Side-chain changes in a nanobody directed at RimI

The target is RimI from Microbacterium, an acetylase of ribosomal protein S18. Its site spans helices, strands and loops, and mixes aromatic and aliphatic side chains with charged ones.

Target sequence: MSPVLVRAATPDDSRCIANVHVISWRESHAGHVPDALSDLLDVELAASRWAARLRGETPPDAERLGDAWVALRANRIVGFSSAGPARDADLAGKVSELYALYVIAAHHGTGVGAALLDAALGSGAASLWVLADNPRARAFYGKHGFVPDGVTRRDDRWGGPLHEVRLRREDRPRRGQTSPCR

Starting nanobody: QVQLQESGGGLVQAGGSLRLTCALSERPFGAYLLGWFRQPPGKEREFVASLNVYSGKTHYTDSVKGRFTISRDNAENTLYLQMNSLKTEDTAVYYCAAFREPESNSVLPPQYWGQGTQVTVSS

The two are predicted to dock like this:
């Protein structure tokens, strides 16, 4: 497998990011999210919004999105992540939040997700929201120190439960902190 | 900031028709799905119909498919629900709602709701 390169996203990445976002979001939530919500996602609209965001042109009432990172293999974007200040009122000003992390299915379990998570959050304390019935995502975040903090949210009005849990991670020691190199 | 107001509810005989209207105070920024929900007596609010503003694609819950039609007037910033062949089971408070595209991991999009309008279908 070609090595992973992770770098900050640029406006020229916007269509590739949008493709990864829409495809991966649908794959991650297949069978759990009503068709009406799934069909809300549109690659052209997402590409336009990502381009505006990466140029610093976020409208005042839009959801704030932080910095974004892309992962490349063989010169193709295979994943992205985004993080910034926590948006939940009880966490505002206290920790970072992972807003998004998506990797195309062919690259799952190959270190891309870990590299994107590290680029977005480093070793810092953070929160995130994940679908309660997404065992793969929950296992991945658990491996990286995230645990449920007891906060959840639900919406049952779509013909089935949309149920998310909040996960949190404490500050971690830097890897290699036990290294003898001085 | 976006306010939604439903109107057009009332009492109607089974088999009859009714048209609900939802006025939006402004075009919701980032809202790409408009929808109708209903709350039958003693039950939770449930999905009825949706219209994707960008694609024009619609979705309906099975119990109303073929009887209800969602549509909008972009110039007047108004959403409609045409309800035909009404049944007593359609009795509920009807709500209009607007949803923005999810911009993150969350499956719960930002949303705005109206106050509701009562529809009563008598036998």
């Amino acid at each position: 497998m070609s090595p992973v390169l992770v770098r900050a996203a640029t406006p020229d990445d916007s269509r590739c990011i949008a493709n990864v976002h829409v495809i991966s979001w649908r794959e991650s939530h297949a069978g759990h999210v009503p068709d009406a919500l799934s069909d809300l996602l549109d690659v052209e609209l997402a590409a336009s919004r990502w381009a505006a965001r990466l140029r610093g042109e976020t409208p005042p009432d839009a959801e704030r999105l932080g910095d974004a990172w892309v992962a490349l293999r063989a010169n193709r974007i295979v994943g992205f992540s985004s993080a910034g200040p926590a948006r939940d009122a009880d966490l505002a000003g206290k920790v970072s939040e992972l807003y998004a992390l998506y990797v195309i299915a062919a690259h799952h379990g190959t270190g891309v997700g870990a590299a994107l998570l590290d680029a977005a959050l480093g070793s810092g304390a953070a929160s995130l929201w994940v679908l309660a019935d997404n065992p793969r995502a929950r296992a991945f975040y658990g491996k990286h120190g995230f645990v449920p903090d007891g906060v959840t949210r639900r919406d049952d009005r779509w013909g089935g439960p949309l149920h998310e849990v909040r996960l949190r991670r404490e500050d971690r020691p830097r890897r290699g902190q036990t290294s003898p190199c001085r | 900031q976006v306010q939604l107001q439903e109107s057009g509810g009332g009492l109607v005989q089974a088999g009859g028709s009714l048209r609900l209207t939802c006025a939006l105070s402004e075009r919701p920024f980032g809202a790409y799905l408009l929808g109708w929900f209903r709350q039958p007596p003693g039950k939770e609010r449930e999905f009825v119909a949706s219209l994707n503003v960008y694609s024009g694609k619609t979705h309906y819950t099975d119990s109303v498919k073929g009887r209800f039609t969602i549509s909008r007037d972009n110039a007047e910033n108004t959403l409609y629900l045409q309800m035909n062949s009404l049944k007593t089971e359609d009795t509920a408070v009807y709500y209009c709602a607007a949803f923005r595209e999810p911009e993150s991991n969350s499956v719960l999009p930002p949303q705005y709701w109206g106050q509701g309008t009562q529809v009563t279908v008598s036998s």

Residues are numbered sequentially along each chain, not by an antibody scheme. All structures and binding effects described here come from computation rather than measurement. Each step alters the binder and is compared with the incumbent, the best design so far.

1. Phe29→Tyr/Asn105→Tyr weakens predicted binding. In the incumbent, Phe29 of CDR1 lies against target Pro59 and Asp61, while Asn105 of CDR3 hydrogen-bonds to the backbone of target Tyr99 and Leu101. A ring may fit poorly beside that strand, but the variant has no reliable pose to confirm this.

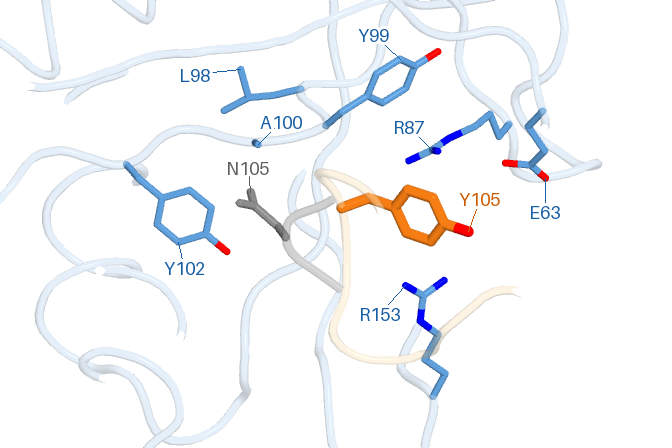
Asn105→Tyr near target Tyr99, Ala100 and Tyr102, with the old side chain gray, the new one orange and target residues blue. In every panel, a dashed line is a polar contact in that particular model; the text counts only contacts that most of the models share.

2. Ser50→Thr/Ser106→Ile is expected to reduce affinity. Ser50 of CDR2 only grazes target Ala36, whereas Ser106 hydrogen-bonds to target Arg153 and Glu164. Isoleucine has no hydroxyl for these partners, a plausible cost, although the variant's placement is uncertain.

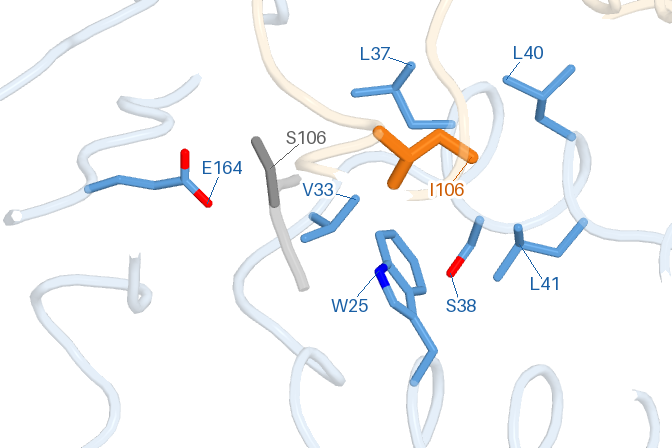
Ser106→Ile, overlaid on the earlier pose, with target Trp25, Val33 and Glu164.

3. With Lys57→Phe/Arg100→Lys, predicted binding is weaker. Phenylalanine gives up the salt bridge from CDR2 to target Asp39, and Lys100 loses arginine's hydrogen bond to the backbone of target Asp61. Either loss could matter.

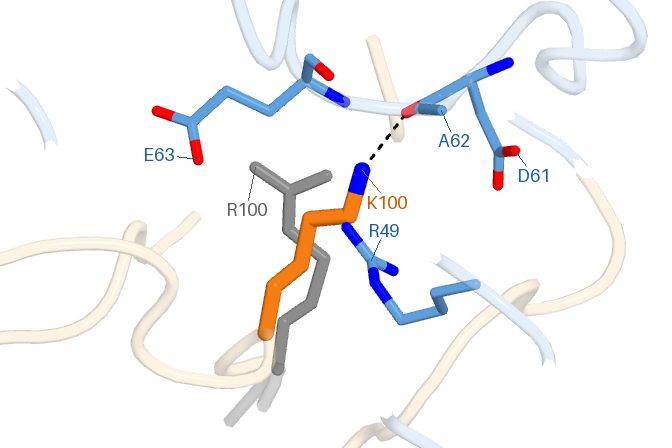
Arg100→Lys beside target Arg49, Asp61 and Glu63.

4. Leu33→Gly/Glu101→Leu leaves predicted binding about the same, and the incumbent stays. Glycine surrenders packing on target Ala36 and Trp158. Leu101 loses the salt bridge to target Arg49 but adds contact with target Leu40, so gains and losses may cancel.

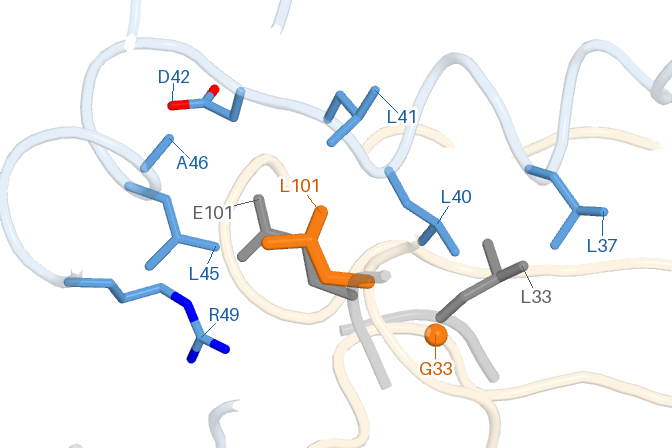
Glu101→Leu and Leu33→Gly with target Leu40, Leu41 and Arg49.

5. Asn105→Val/Val107→Glu is expected to reduce affinity sharply. Val107 normally nestles among target Trp25, His29, Val33, Leu131, Leu162 and Glu164. No dependable pose emerges, but glutamate would bring charge into a largely nonpolar pocket beside another acid, while Val105 cannot hydrogen-bond through its side chain.

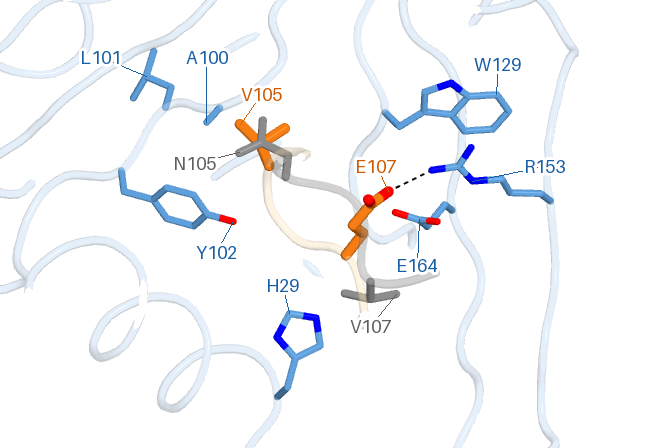
Asn105→Val and Val107→Glu with target His29, Tyr102 and Glu164.

6. After Phe29→Asn/Ser106→Tyr, predicted binding is weaker. Asn29 keeps contact with target Asp61 but not Pro59, and Tyr106 forfeits both of serine's hydrogen bonds. Binder Phe37 and Phe47 also lose contacts with target Arg157, suggesting that the whole nanobody shifts.

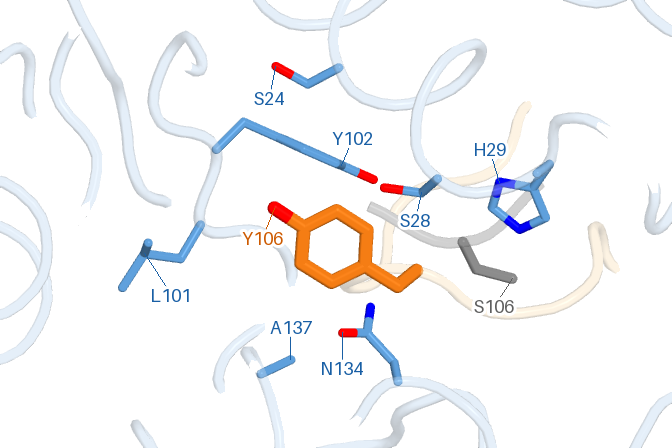
Ser106→Tyr near target His29, Leu101 and Tyr102, with the old binder overlaid on the new pose.

7. Asn52→Tyr/Asn105→Gln/Ser106→Met makes predicted binding much weaker. All three original residues form hydrogen bonds, Asn52 to the backbone of target Asp39. Larger replacements may disrupt these short links, though no trustworthy pose is available to apportion the loss.

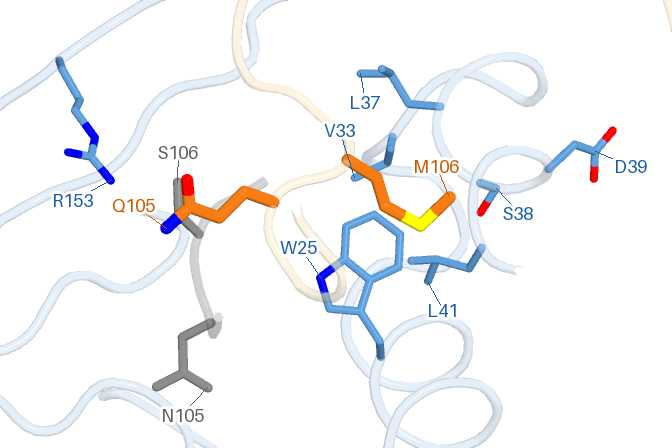
Asn105→Gln and Ser106→Met, overlaid on the earlier pose, with target Trp25, Leu37 and Arg153.

8. Phe29→Asp/Leu108→Arg is expected to reduce affinity. Arg108 forms salt bridges with target Asp155 and Glu164, but loses leucine's packing on target Arg153. Asp29 meanwhile meets the like charge of target Asp61, and the binder's hold on target Arg157 and Trp158 loosens. The new ion pairs apparently fail to compensate.

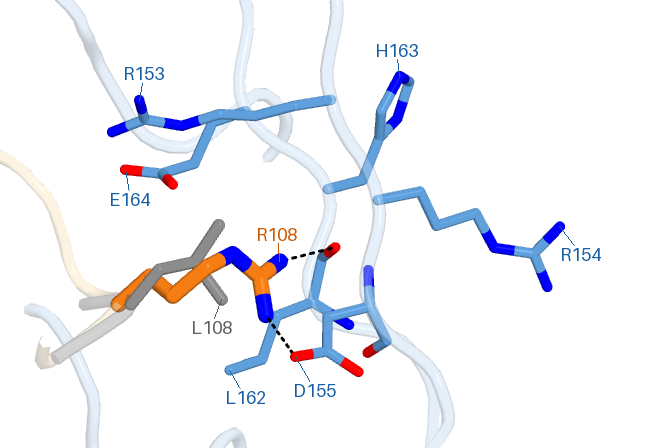
Leu108→Arg among target Arg153, Asp155, Leu162 and Glu164.

9. Predicted binding is weaker with Ser50→Asn/Phe99→Leu/Ser104→Ala. Ala104 adds backbone hydrogen bonds to target Tyr99 and Tyr102, while Asn50 finds no stable partner. Leu99 touches target Leu40 instead of Trp158, and other binder contacts with target Arg157 and Trp158 vanish, perhaps outweighing the gains.

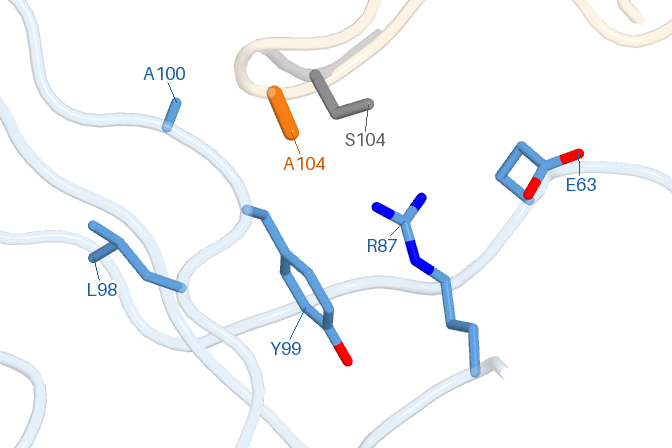
Ser104→Ala beside target Leu98, Tyr99 and Ala100.

10. Glu101→Asp/Ser104→Lys weakens predicted binding. The shorter acid loses both the salt bridge to target Arg49 and the packing on target Leu41. Lys104 leaves target Tyr99 and approaches target Arg153, where repulsion is likely.

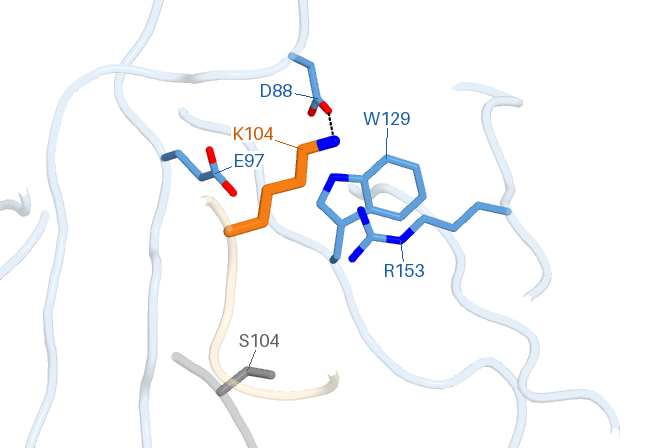
Ser104→Lys near target Glu97, Trp129 and Arg153, with the old binder overlaid on the new pose.

11. Phe99→Trp/Arg100→Tyr/Leu108→Trp is expected to reduce affinity. The original CDR3 residues contact target Trp158, Asp61 and the strands around Leu162, respectively. Three bulky rings may crowd these sites, but the variant cannot be placed with confidence.

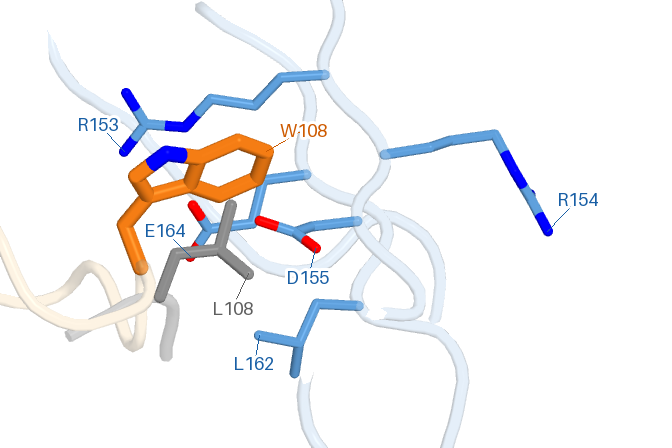
Leu108→Trp with target Arg153, Asp155 and Leu162.

12. With Glu103→Ser/Asn105→Lys, predicted binding is far weaker. Serine cannot keep the salt bridge to target Arg49, and lysine puts a long, charged chain where asparagine fits against the target strand. The pose is unresolved, but this is another loss that involves replacing Asn105.

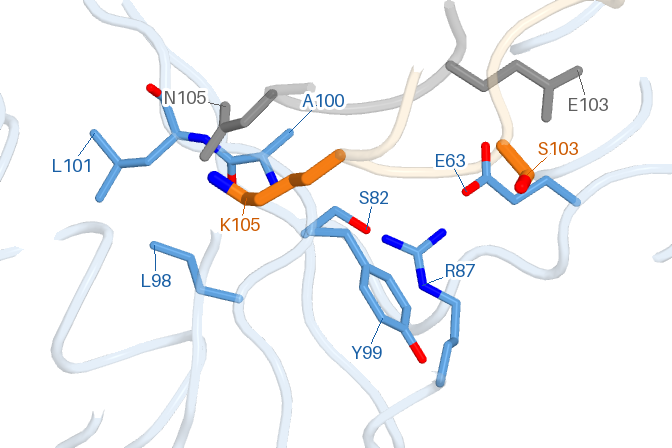
Asn105→Lys and Glu103→Ser, overlaid on the earlier pose, with target Glu63, Arg87 and Tyr99.

13. Tyr32→Arg/His59→Ala has no clear effect on predicted binding and is not kept. Arg32 preserves packing on target Leu45 and adds a salt bridge to target Asp42. Ala59 abandons histidine's contacts with target Asp35, Ala36 and Asp39, so a CDR1 gain may offset a CDR2 loss.

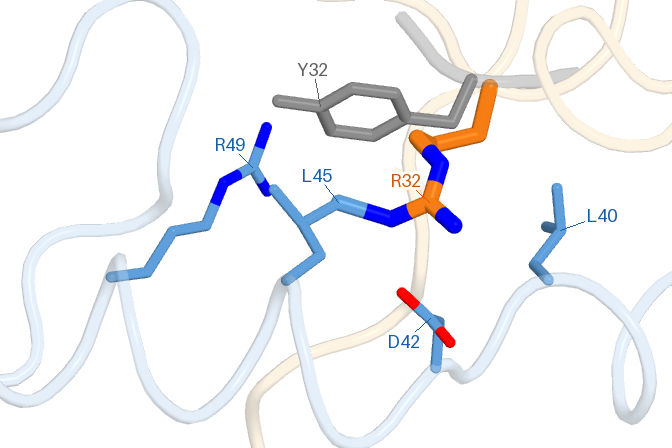
Tyr32→Arg beside target Asp42 and Leu45.

14. Glu101→Leu/Pro110→Ile is expected to enhance affinity, and the variant becomes the incumbent. Leu101 trades the salt bridge to target Arg49 for a nonpolar patch of target Trp25, Leu37, Leu40 and Leu41, which should suit an aliphatic chain. Ile110 reaches target Glu63, where proline had no lasting contact. Since Leu101 also appears in the neutral step 4, its accompanying change seems to matter.

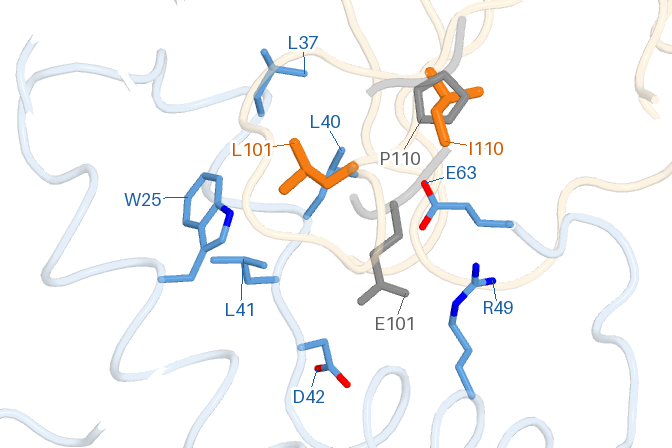
Glu101→Leu and Pro110→Ile with target Trp25, Leu37, Leu40 and Glu63.

15. After Arg100→Lys/Glu103→Leu/Ser104→Thr, predicted binding is stronger, and all three changes are carried forward. Leu103 exchanges salt bridges with target Arg49 and Arg53 for packing on target His21, Arg49, Trp50 and Leu65, plausibly burying more nonpolar surface. Lys100 moves from target Asp61 to pair with Glu63. Thr104 stays on target Tyr99 and adds a backbone hydrogen bond to target Tyr102. Their separate contributions are unknown.

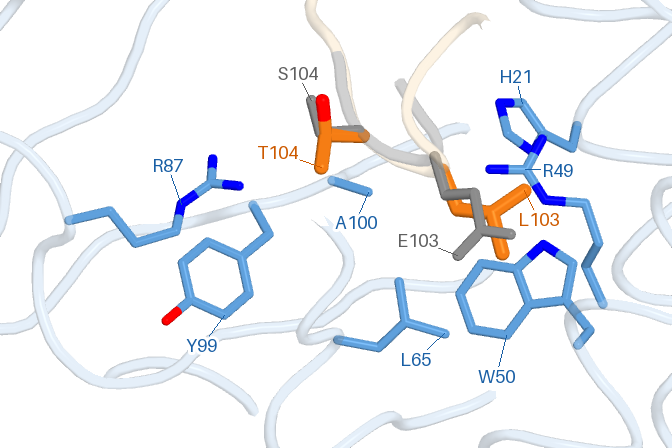
Glu103→Leu and Ser104→Thr with target His21, Arg49, Trp50 and Tyr99.

16. Ala31→Val/Pro102→Trp is expected to reduce affinity greatly. Both original residues touch the target only lightly, and Val31 makes no persistent contact. Trp102 packs on target Trp25, Leu37 and Leu40, but binder Leu101 already uses that patch and now loses target Leu41. Competition for space, or the loss of proline's rigidity, may be responsible.

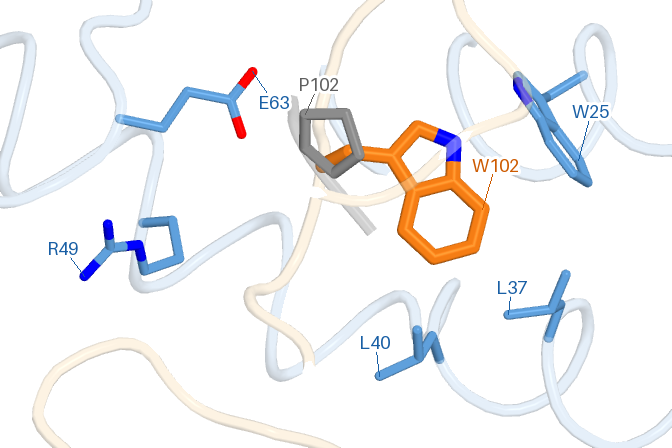
Pro102→Trp among target Trp25, Leu37 and Leu40.

17. Gly30→Ala/Asn105→Gln/Leu108→Pro makes predicted binding much weaker. Gln105 retains hydrogen bonds to target Tyr99 and Tyr141, but swaps the backbone of target Leu101 for that of Trp129. Ala30 loses a marginal contact with target Leu45. Pro108 loses all packing on target Arg153, Leu162 and Glu164, and may also distort the loop.

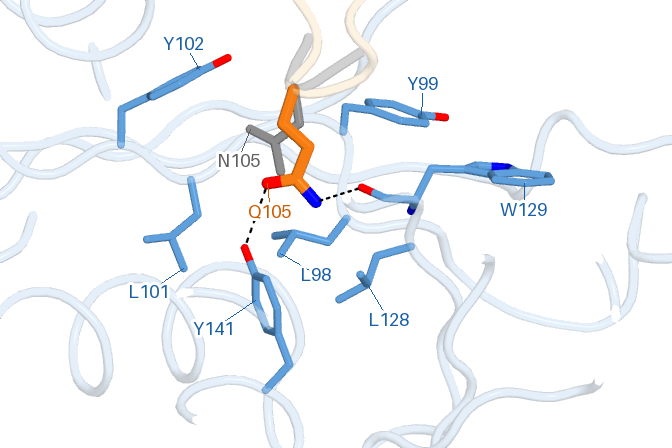
Asn105→Gln with target Tyr99, Leu101, Trp129 and Tyr141.

18. With Ala31→Ser/Leu33→Gly, predicted binding is much stronger, and both changes are kept. Ser31, like alanine, merely brushes the target, and Gly33 gives up packing on target Ala36, Leu40 and Trp158. Binder Phe47 now reaches target Ala36, and binder Phe99 reaches target Leu37 and Leu40, so removing leucine may let these rings settle closer. The contacts do not fully explain so large a gain, and Gly33 brought no net benefit alongside Leu101 in step 4.

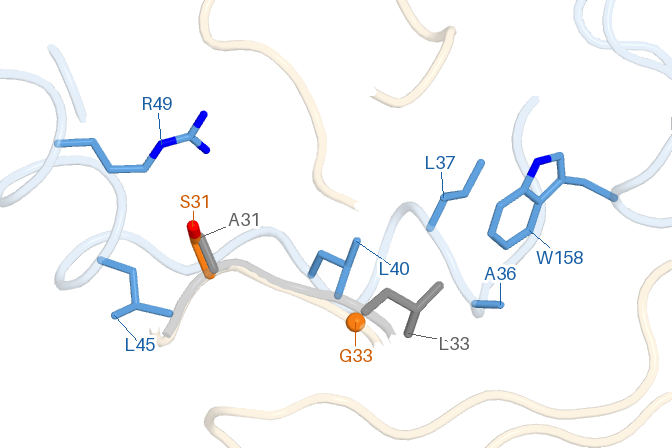
Leu33→Gly and Ala31→Ser with target Ala36, Leu37, Leu40 and Trp158.

The best design is that of step 18, which combines Ala31→Ser/Leu33→Gly/Arg100→Lys/Glu101→Leu/Glu103→Leu/Ser104→Thr/Pro110→Ile. Its interface is modelled with confidence, and its predicted binding is far stronger than that of the starting nanobody.

Final sequence: QVQLQESGGGLVQAGGSLRLTCALSERPFGSYGLGWFRQPPGKEREFVASLNVYSGKTHYTDSVKGRFTISRDNAENTLYLQMNSLKTEDTAVYYCAAFKLPLTNSVLPIQYWGQGTQVTVSS

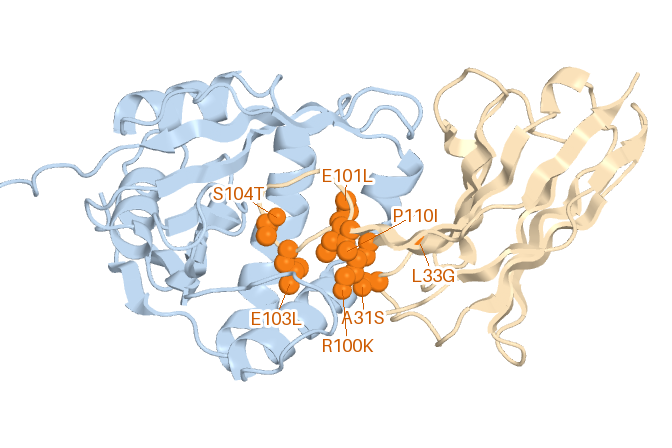
The final complex, with the target pale blue, the binder pale orange and side chains that differ from the start as orange spheres.

The predictions favor a binder whose CDR3 combines nonpolar packing with compact hydrogen-bonding residues. Leucine at 101 suits the patch around target Trp25 and Leu40, and leucine at 103 suits target His21 and Trp50. Binder Val107 and Leu108 cover target Leu162 and its neighbors, while Ile110 and Lys100 meet the target's acidic loop at Asp61 and Glu63. Small polar residues fit positions 104 to 106, with Asn105 along the strand at target Tyr99 and Ser106 bonded to target Arg153 and Glu164.

Elsewhere, the favored design holds target Arg157 and Trp158 with its aromatic residues Phe37, Phe47, Phe99 and Trp113, and target Asp39 with Asn52, Lys57 and His59. Glycine at binder position 33 appears to leave useful room. Because changes came in groups, each preference is an inference. On that basis, the predictions argue against replacing binder Asn105, Ser106 or Leu108, placing charge at 104 or 107, and adding a bulky ring at 102.